The binder covered a patch of β-strands and an adjoining loop on a bacterial thioesterase domain-containing protein. This surface mixed aromatic and aliphatic side chains with charged ones, many of them acidic.

Target sequence: MTTEPVALTVDTINAVVQSSFPGSSHICHEIGDNYAVTRLEVDDAHIRPGGYVSGPTQFGAADAALWYACFAALGRIEQMALTSELSIRFLRPAIGKVVWARADVDIMTRRSIVGTVQVWMDDDLDRITATAQGTYAIPLAK

Starting binder, a nanobody: DVQLQASGGGSVQAGGSLRLSCVASQNDVSKYRMGWYRQVPGSQRERVALIFTDLTTYAGSVEGRFTISRDNAKNSIYLQMNNLKPEDSAVYYCRAFRRKDYWGQGTQVTVSS

A model of the two together, with the target as the first chain:
């Protein structure tokens, strides 16, 4: 049995994520040519002492955004695209209600995707709270 | 480097409309935080509107009257300015930012009462 290609959209990505990772809070908000944007509504679980959004929360936003950007670059959902390396640099305190991340694919080879991520809060579009870069390993058909 | 060229300024009576354009020298303007700033001589440059991804933000003084947009095919952003007021008179600069700031040379908007 073969399957028809599924249209790559925000809705199809989020349906797969909810099925495979129930309870995941990092929603794919936008997908485009070699990029993706994630959205996370902040709650108490995301806050560290001092009222700031935690480093692990921002790291998760960056990781999710880059994963979705891999789908954009591949033109399909690939659940077995796995993080090989992801490093994050925290630049400013993250305070607010919504964590945004945008990942852009910089290089794609047969086996890997390398990209960069910007993280920001709410509508503060001129202020980055973190940057990240990472590599995803792409499974070969076999 | 990105080079930005702003245009579309001019003179208009209060209540009128203008549309500013900013063309970038690089493809894929969607990778940049882009926007419009304005300055009256002797004052600090003020943020008017920003666009990044499908998100926008506006200064409170222009919200509801101005609309920023991006056309990736034309490597451009625009500022539609409606219901203009004399206090909107300024030189308007476009900005692109990813790691460095890039600024256009500006275009004058003059609103007479």
């Amino acid at each position: 049995m073969t399957t028809e290609p599924v249209a790559l959209t925000v809705d199809t990505i989020n349906a797969v994520v909810q099925s495979s990772f129930p309870g995941s809070s990092h929603i794919c908000h936008e997908i485009g040519d070699n990029y993706a944007v994630t959205r996370l509504e902040v709650d108490d679980a995301h806050i560290r002492p001092g009222g700031y959004v935690s480093g692990p929360t921002q790291f998760g936003a960056a990781d999710a955004a880059l994963w979705y950007a891999c789908f954009a670059a591949l033109g399909r959902i690939e659940q077995m695209a796995l993080t090989s390396e992801l490093s994050i640099r925290f630049l400013r305190p993250a305070i607010g209600k919504v964590v945004w991340a945008r990942a852009d694919v910089d290089i794609m080879t047969r086996r890997s995707i390398v990209g960069t991520v910007q993280v920001w809060m709410d509508d503060d579009l001129d202020r980055i709270t973190a940057t990240a870069q990472g590599t995803y390993a792409i499974p070969l058909a076999k | 480097d990105v080079q930005l060229q702003a245009s579309g300024g001019g003179s208009v009576q209060a209540g009128g409309s203008l549309r500013l354009s900013c063309v970038a020298s690089q493809n894929d303007v969607s990778k940049y935080r882009m926007g419009w700033y304005r300055q009256v001589p002797g004052s600090q440059r003020e943020r008017v509107a920003l666009i990044f991804t499908d998100l926008t933000t506006y200064a409170g003084s222009v919200e509801g009257r101005f609309t920023i947009s991006r056309d990736n095919a034309k490597n451009s952003i625009y500022l539609q300015m409606n219901n203009l007021k004399p206090e909107d008179s300024a030189v308007y600069y476009c900005r692109a930012f990813r790691r460095k700031d890039y600024w256009g040379q500006g275009t004058q908007v003059t609103v007479s009462s």

The effect of every mutation was inferred from predicted complexes, so structures and outcomes alike were computed, not measured. Numbering runs sequentially along each chain, without an antibody scheme. Each variant was compared with the parent sequence, the best design up to that point.

## Variant 1: Phe52Met and Thr53Val

The computed result for Phe52Met with Thr53Val was much weaker binding. In the parent's CDR2 loop, Phe52 lay against the target's Arg102 and Trp120, and Thr53 against its Val37. The variant could not be placed reliably. Losing either the aromatic ring or the hydroxyl might have been responsible.

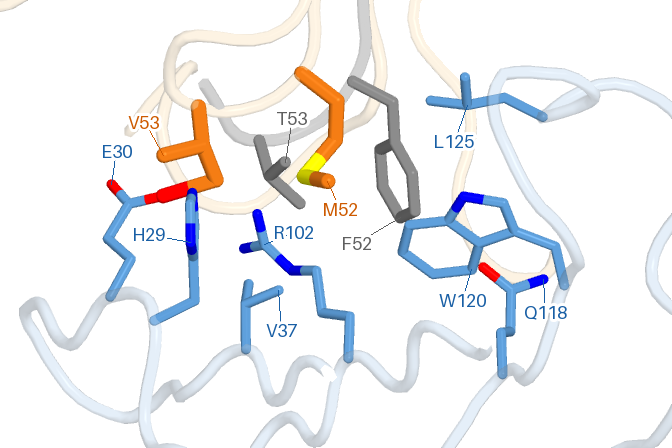
Phe52Met and Thr53Val near target Val37, Arg102 and Trp120, with old side chains gray, new ones orange and target residues blue. Each close-up shows one of several predicted models, with close polar atoms joined by dashes; only those that persist from model to model count as bonds in the text.

## Variant 2: Thr53Asn and Leu55Ile

Thr53Asn with Leu55Ile made the nanobody a poorer predicted binder. Asn53 gave up packing on the target's Val37 for hydrogen bonds to its Glu30 and Arg102. Ile55 kept the leucine's contacts with target Trp100, Trp120 and Leu125, and added Asp123. New polar bonds may not have repaid the cost of shedding water, although neither mutation was tested alone.

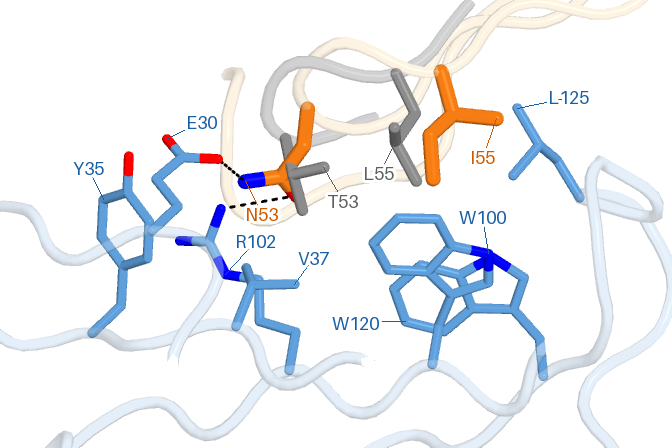
Thr53Asn and Leu55Ile with target Glu30, Val37, Trp100, Arg102, Trp120 and Leu125.

## Variant 3: Arg33Tyr and Ile51Tyr

The Arg33Tyr, Ile51Tyr variant was predicted to bind far worse. Arg33, in CDR1, had hydrogen-bonded to the target's Gln118 and Leu125 backbone and rested on its Ile128. Tyr33 lay instead against Arg102, Trp120 and Leu125. Binder position 51 went from grazing Leu125 to having no consistent contact. Losing arginine's long, hydrogen-bonding side chain was a plausible cause, but a bulky Tyr51 could also have contributed.

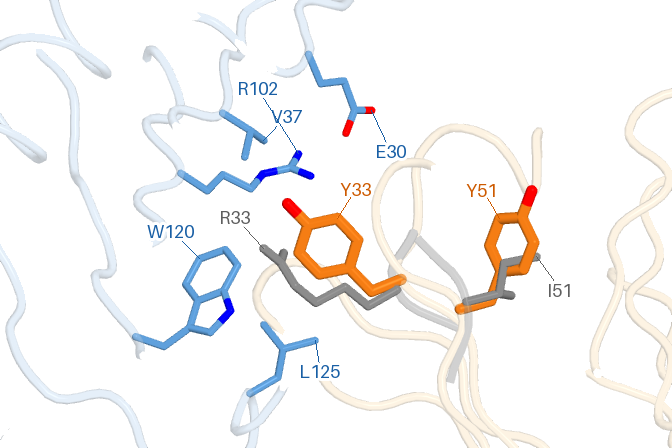
Arg33Tyr and Ile51Tyr near target Arg102, Trp120 and Leu125, with the old binder superimposed on the new pose.

## Variant 4: Leu55Lys and Arg98Glu

With Leu55Lys and Arg98Glu, modelled affinity worsened. Lys55 still touched the target's Trp100 and Leu125 but lost Trp120. In CDR3, Arg98 had formed a salt bridge with target Asp104 and a hydrogen bond with Thr116, whereas Glu98 only brushed Thr116 and Gln118. Both mutations looked chemically unsuitable: one put a charge among nonpolar groups, and the other put an acid near an acid.

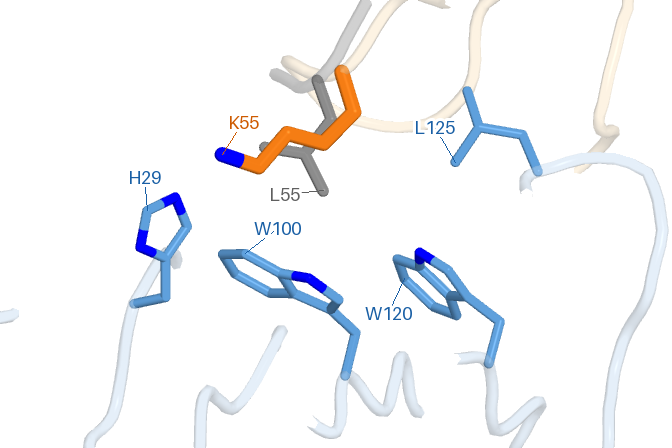
Leu55Lys with target His29, Trp100, Trp120 and Leu125.

## Variant 5: Val29Ile and Asp54Ser

Predicted binding improved under Val29Ile and Asp54Ser. Binder position 29 made no lasting contact in either form. Asp54 had hydrogen-bonded to the target's His29 and, through the backbone, to its Glu30, but this held like charges close together. Ser54 lost the His29 bond, kept the backbone bond and added another to Glu30. Replacing repulsion with a neutral donor probably helped, though Ile29 could not be discounted. Both mutations entered the parent sequence.

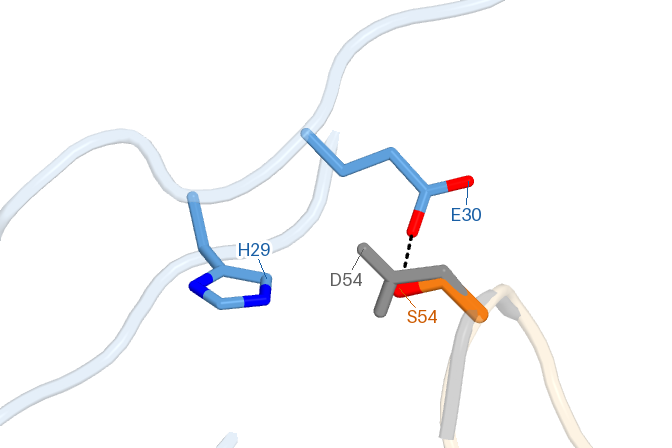
Asp54Ser beside target His29 and Glu30.

## Variant 6: Phe52Tyr and Thr57Ser

Phe52Tyr with Thr57Ser left computed binding essentially unaltered. Tyr52 kept the ring against the target's Arg102 and Trp120 and added a hydrogen bond to Gln118. Ser57, like the threonine, packed against target Asp123 and Leu125 and hydrogen-bonded to Asp123, now to its backbone. These conservative mutations retained the main contacts and were not carried forward.

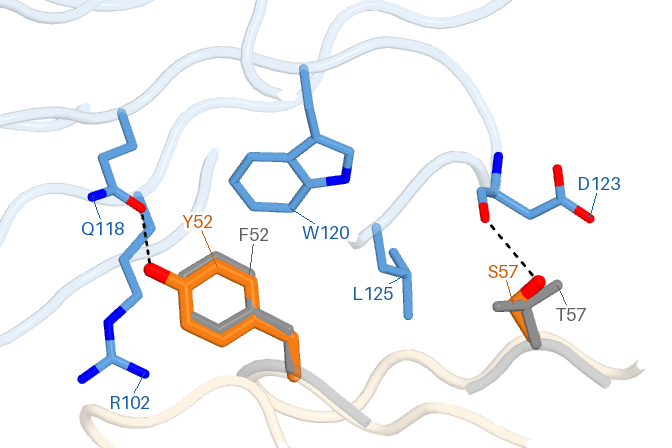
Phe52Tyr and Thr57Ser with target Arg102, Gln118, Trp120, Asp123 and Leu125.

## Variant 7: Thr53Gly

Thr53Gly alone made the nanobody a far poorer predicted binder. Thr53 had nestled against the target's Val37 and Arg102, and without it no dependable binding arrangement emerged. Glycine removed that packing and probably loosened CDR2 as well.

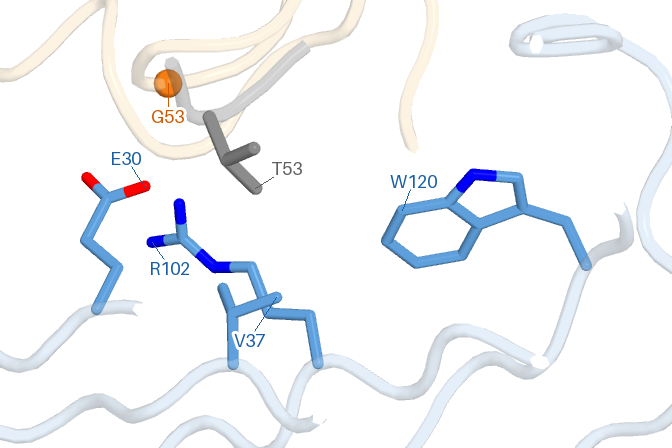
Thr53Gly near target Glu30, Val37, Arg102 and Trp120.

## Variant 8: Phe52Tyr

With only Phe52Tyr, the variant was expected to bind about as well as the parent. The ring stayed on the target's Arg102 and Trp120 and reached Leu125, while the hydroxyl bonded to Gln118. That bond may simply have replaced one with water. Phe52 was kept.

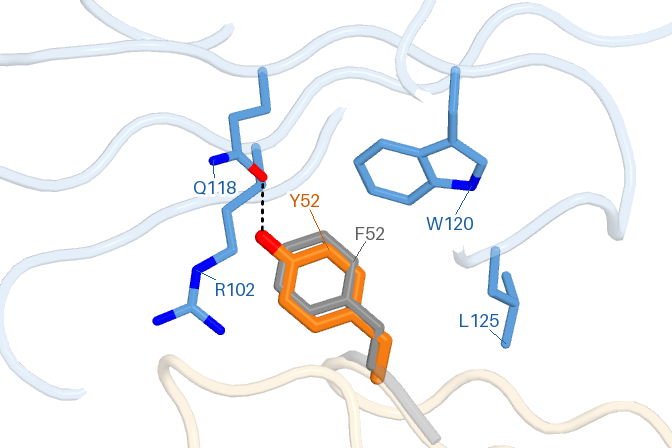
Phe52Tyr with target Arg102, Gln118, Trp120 and Leu125.

## Variant 9: Leu55Pro

For Leu55Pro, predicted affinity fell sharply. Leu55 had fitted against the target's Trp100, Trp120 and Leu125, but the variant found no convincing position on the target. Proline restricts the backbone and lacks an amide hydrogen, so it may have distorted CDR2 besides disturbing this packing.

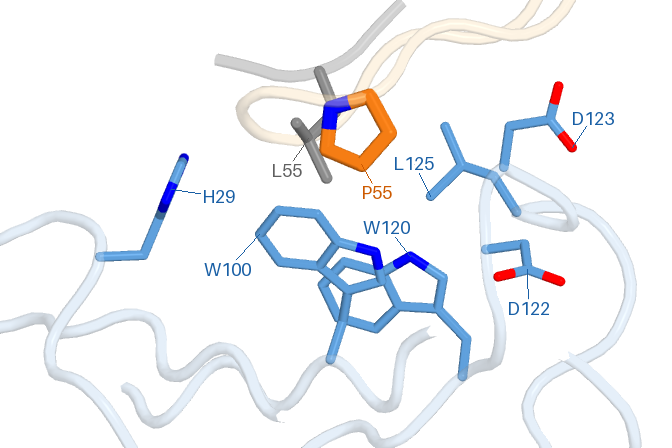
Leu55Pro near target Trp100, Trp120, Asp123 and Leu125.

## Variant 10: Ile51Val

Modelled binding was preserved under Ile51Val. Both side chains only grazed the target's Leu125, so trimming a methyl group probably changed little at the interface. The parent sequence stayed as it was.

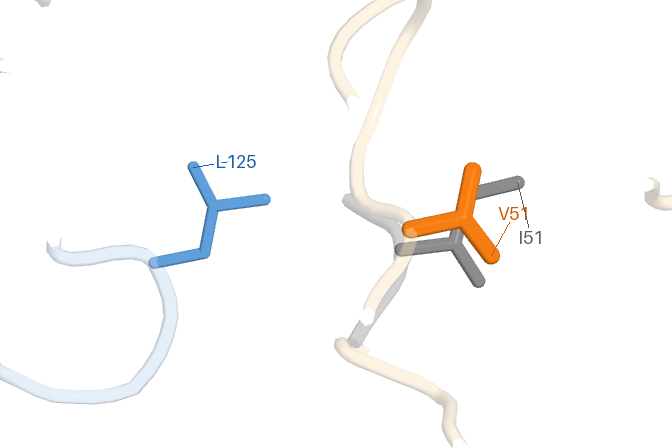
Ile51Val near target Leu125.

## Variant 11: Thr56Pro

Thr56Pro gave roughly unchanged computed binding. Thr56 had just brushed the target's Leu125, and Pro56 made no regular contact. The binder's Leu55 lost its packing with target Trp120 and Leu125, while Phe52 gained Gln118 and Leu125. These shifts may have offset each other, and the mutation was not retained.

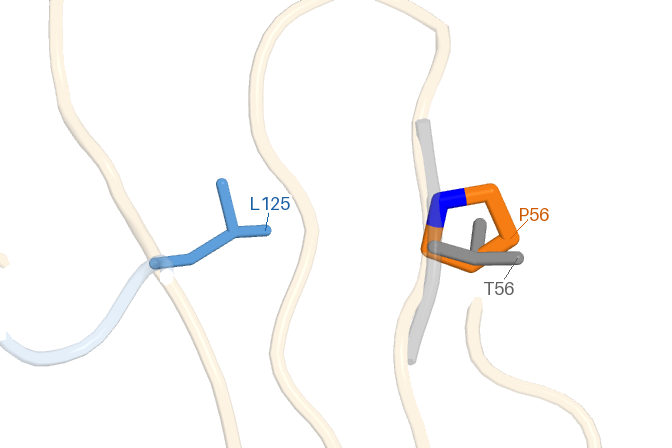
Thr56Pro near target Leu125.

## Variant 12: Ser30Gly

Ser30Gly made the nanobody a better predicted binder. This CDR1 position hydrogen-bonded to the target's Arg102 through its backbone, so the bond survived loss of the side chain. Elsewhere, binder Lys31 gained a backbone hydrogen bond to target Gln118, Phe52 reached Leu125, and Arg98 formed a salt bridge with Asp106. Glycine's backbone freedom may have let the binder settle more closely. Gly30 joined the parent sequence.

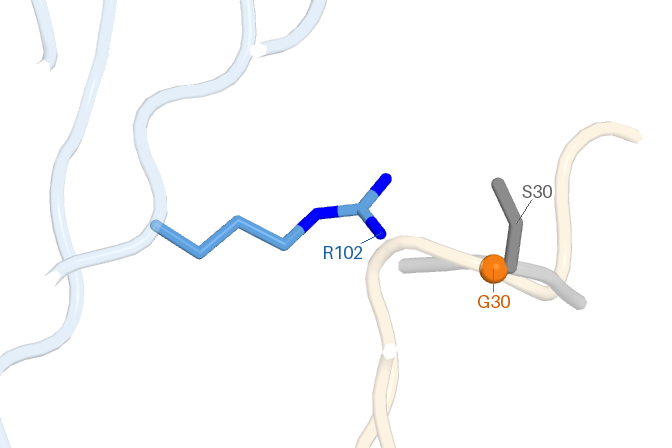
Ser30Gly beside target Arg102.

## Variant 13: Leu55Val and Thr56Arg

The Leu55Val, Thr56Arg variant was predicted to bind about as well as the parent. Val55 kept the target's Trp100 and Leu125, exchanging Trp120 for Asp123. Binder position 56 remained peripheral, skimming Asp123 instead of Leu125, and Ser54 gained a hydrogen bond to target His29. A smaller nonpolar residue thus seemed tolerable at 55, at least alongside Arg56. Neither mutation was kept.

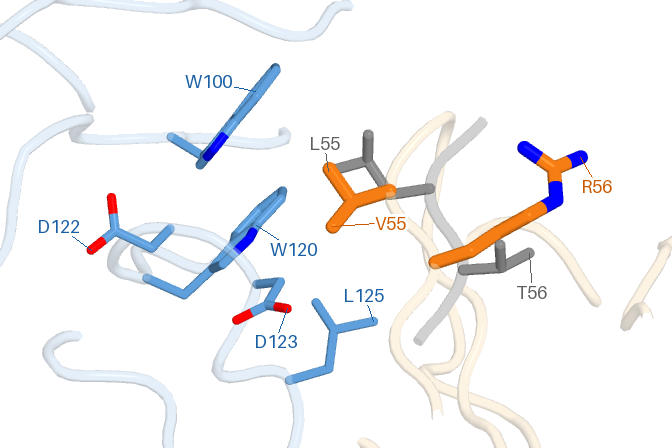
Leu55Val and Thr56Arg with target Trp100, Trp120, Asp123 and Leu125.

## Variant 14: Leu50Gly and Thr53Val

With Leu50Gly and Thr53Val, expected affinity dropped steeply. Leu50 had covered the target's Leu125 and Asp126, whereas Gly50 scarcely reached Leu125. Val53 still packed on target Val37. Despite new polar contacts elsewhere, binder Lys31 lost its bond to Gln118 and Arg33 its packing on Ile128. A gap at position 50 was a plausible cause, but Val53 had also appeared in variant 1 and could have shared the blame.

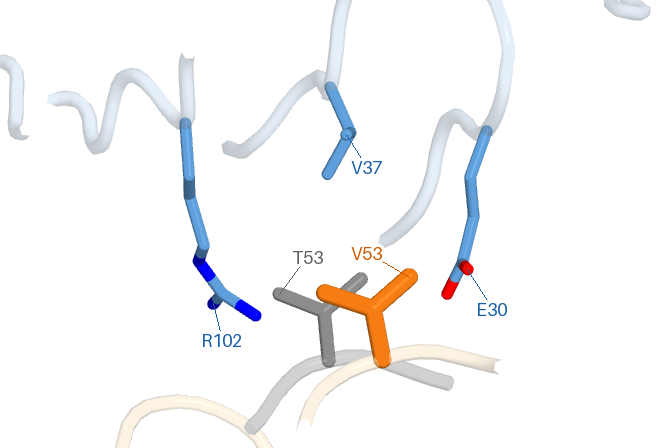
Thr53Val with target Glu30, Val37 and Arg102.

## Variant 15: Phe97Ala and Asp101Glu

Computed binding improved under Phe97Ala and Asp101Glu, both in CDR3. Phe97 had leaned on the target's Asp126, while Ala97 only lightly touched Gln118. Binder position 101 had no persistent contact before or after. A bulky ring may have been a poor neighbor for a carboxylate, but the contacts did not really explain the gain. Both mutations were carried forward.

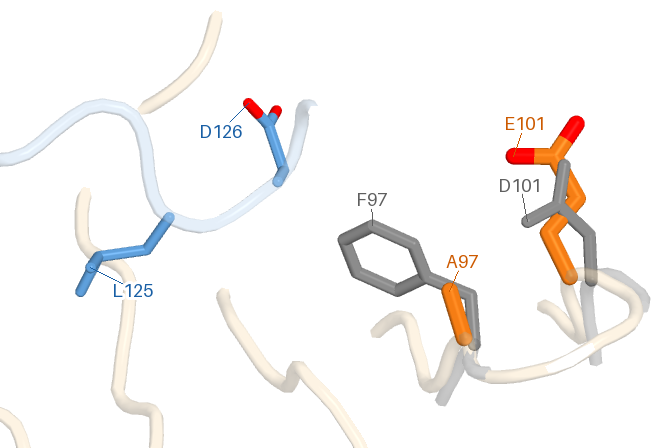
Phe97Ala and Asp101Glu with target Leu125 and Asp126.

## Variant 16: Ser54Gly

The prediction for Ser54Gly was weaker binding. Ser54 had held the target's Glu30 through both side-chain and backbone hydrogen bonds, and Gly54 kept no stable contact. This suggested that serine offered more than the absence of aspartate's charge, so Ser54 remained.

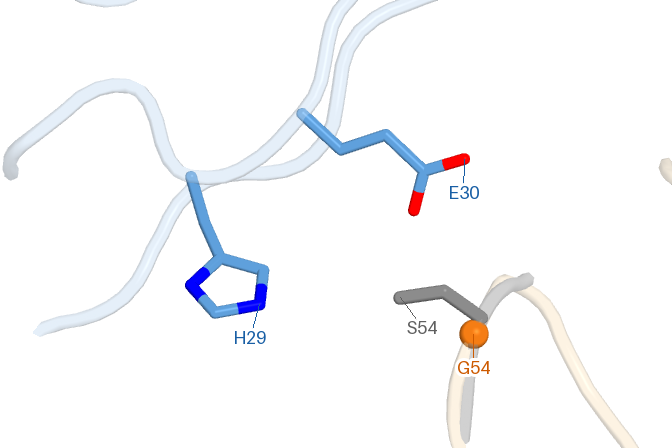
Ser54Gly beside target His29 and Glu30.

## The resulting design and its interface

The best design was variant 15, carrying Val29Ile, Ser30Gly, Asp54Ser, Phe97Ala and Asp101Glu. It was predicted to bind far better than the starting nanobody, with a confidently modelled interface.

Final sequence: DVQLQASGGGSVQAGGSLRLSCVASQNDIGKYRMGWYRQVPGSQRERVALIFTSLTTYAGSVEGRFTISRDNAKNSIYLQMNNLKPEDSAVYYCRAARRKEYWGQGTQVTVSS

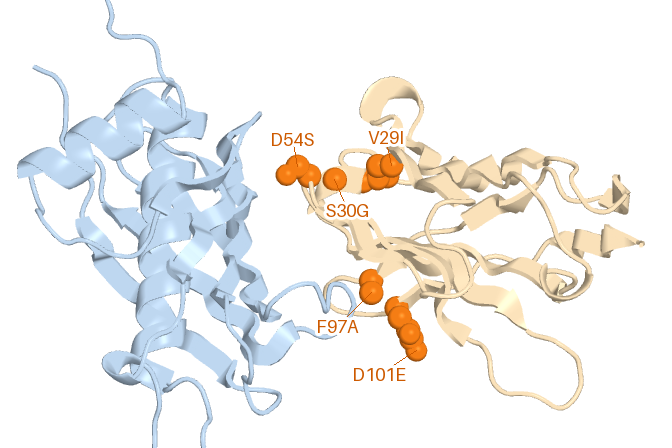
The final complex, with the target pale blue, the binder pale orange and side chains differing from the start shown as orange spheres.

The predictions favored a CDR2 that covered the target's Trp100, Trp120 and Leu125 with nonpolar side chains. This meant an aromatic ring at binder position 52, which also lay against Arg102, and leucine at 50 and 55, with valine possible at 55. Threonine suited position 53 against target Val37, and every variant replacing it fared worse. A small, neutral hydrogen-bond donor suited position 54, facing target Glu30, and a hydroxyl side chain suited 57, beside Asp123.

Around this core, the favored design used glycine at 30 and backbone bonds from CDR1 to the target's Arg102 and Gln118. Binder Arg33 engaged Gln118 and Ile128, and Arg98 engaged Asp106 and Thr116. Framework Tyr37 and Arg47 met target Asp126, though neither was varied. Binder positions 51, 56 and 97 tolerated some change.

The predictions argued against proline at 55 and glycine at 53 or 54. Less directly, they disfavored acidic residues facing the target's carboxylates, a charge at 55, and the loss of Leu50 or Arg33. Extra hydrogen bonds did not by themselves ensure better predicted binding.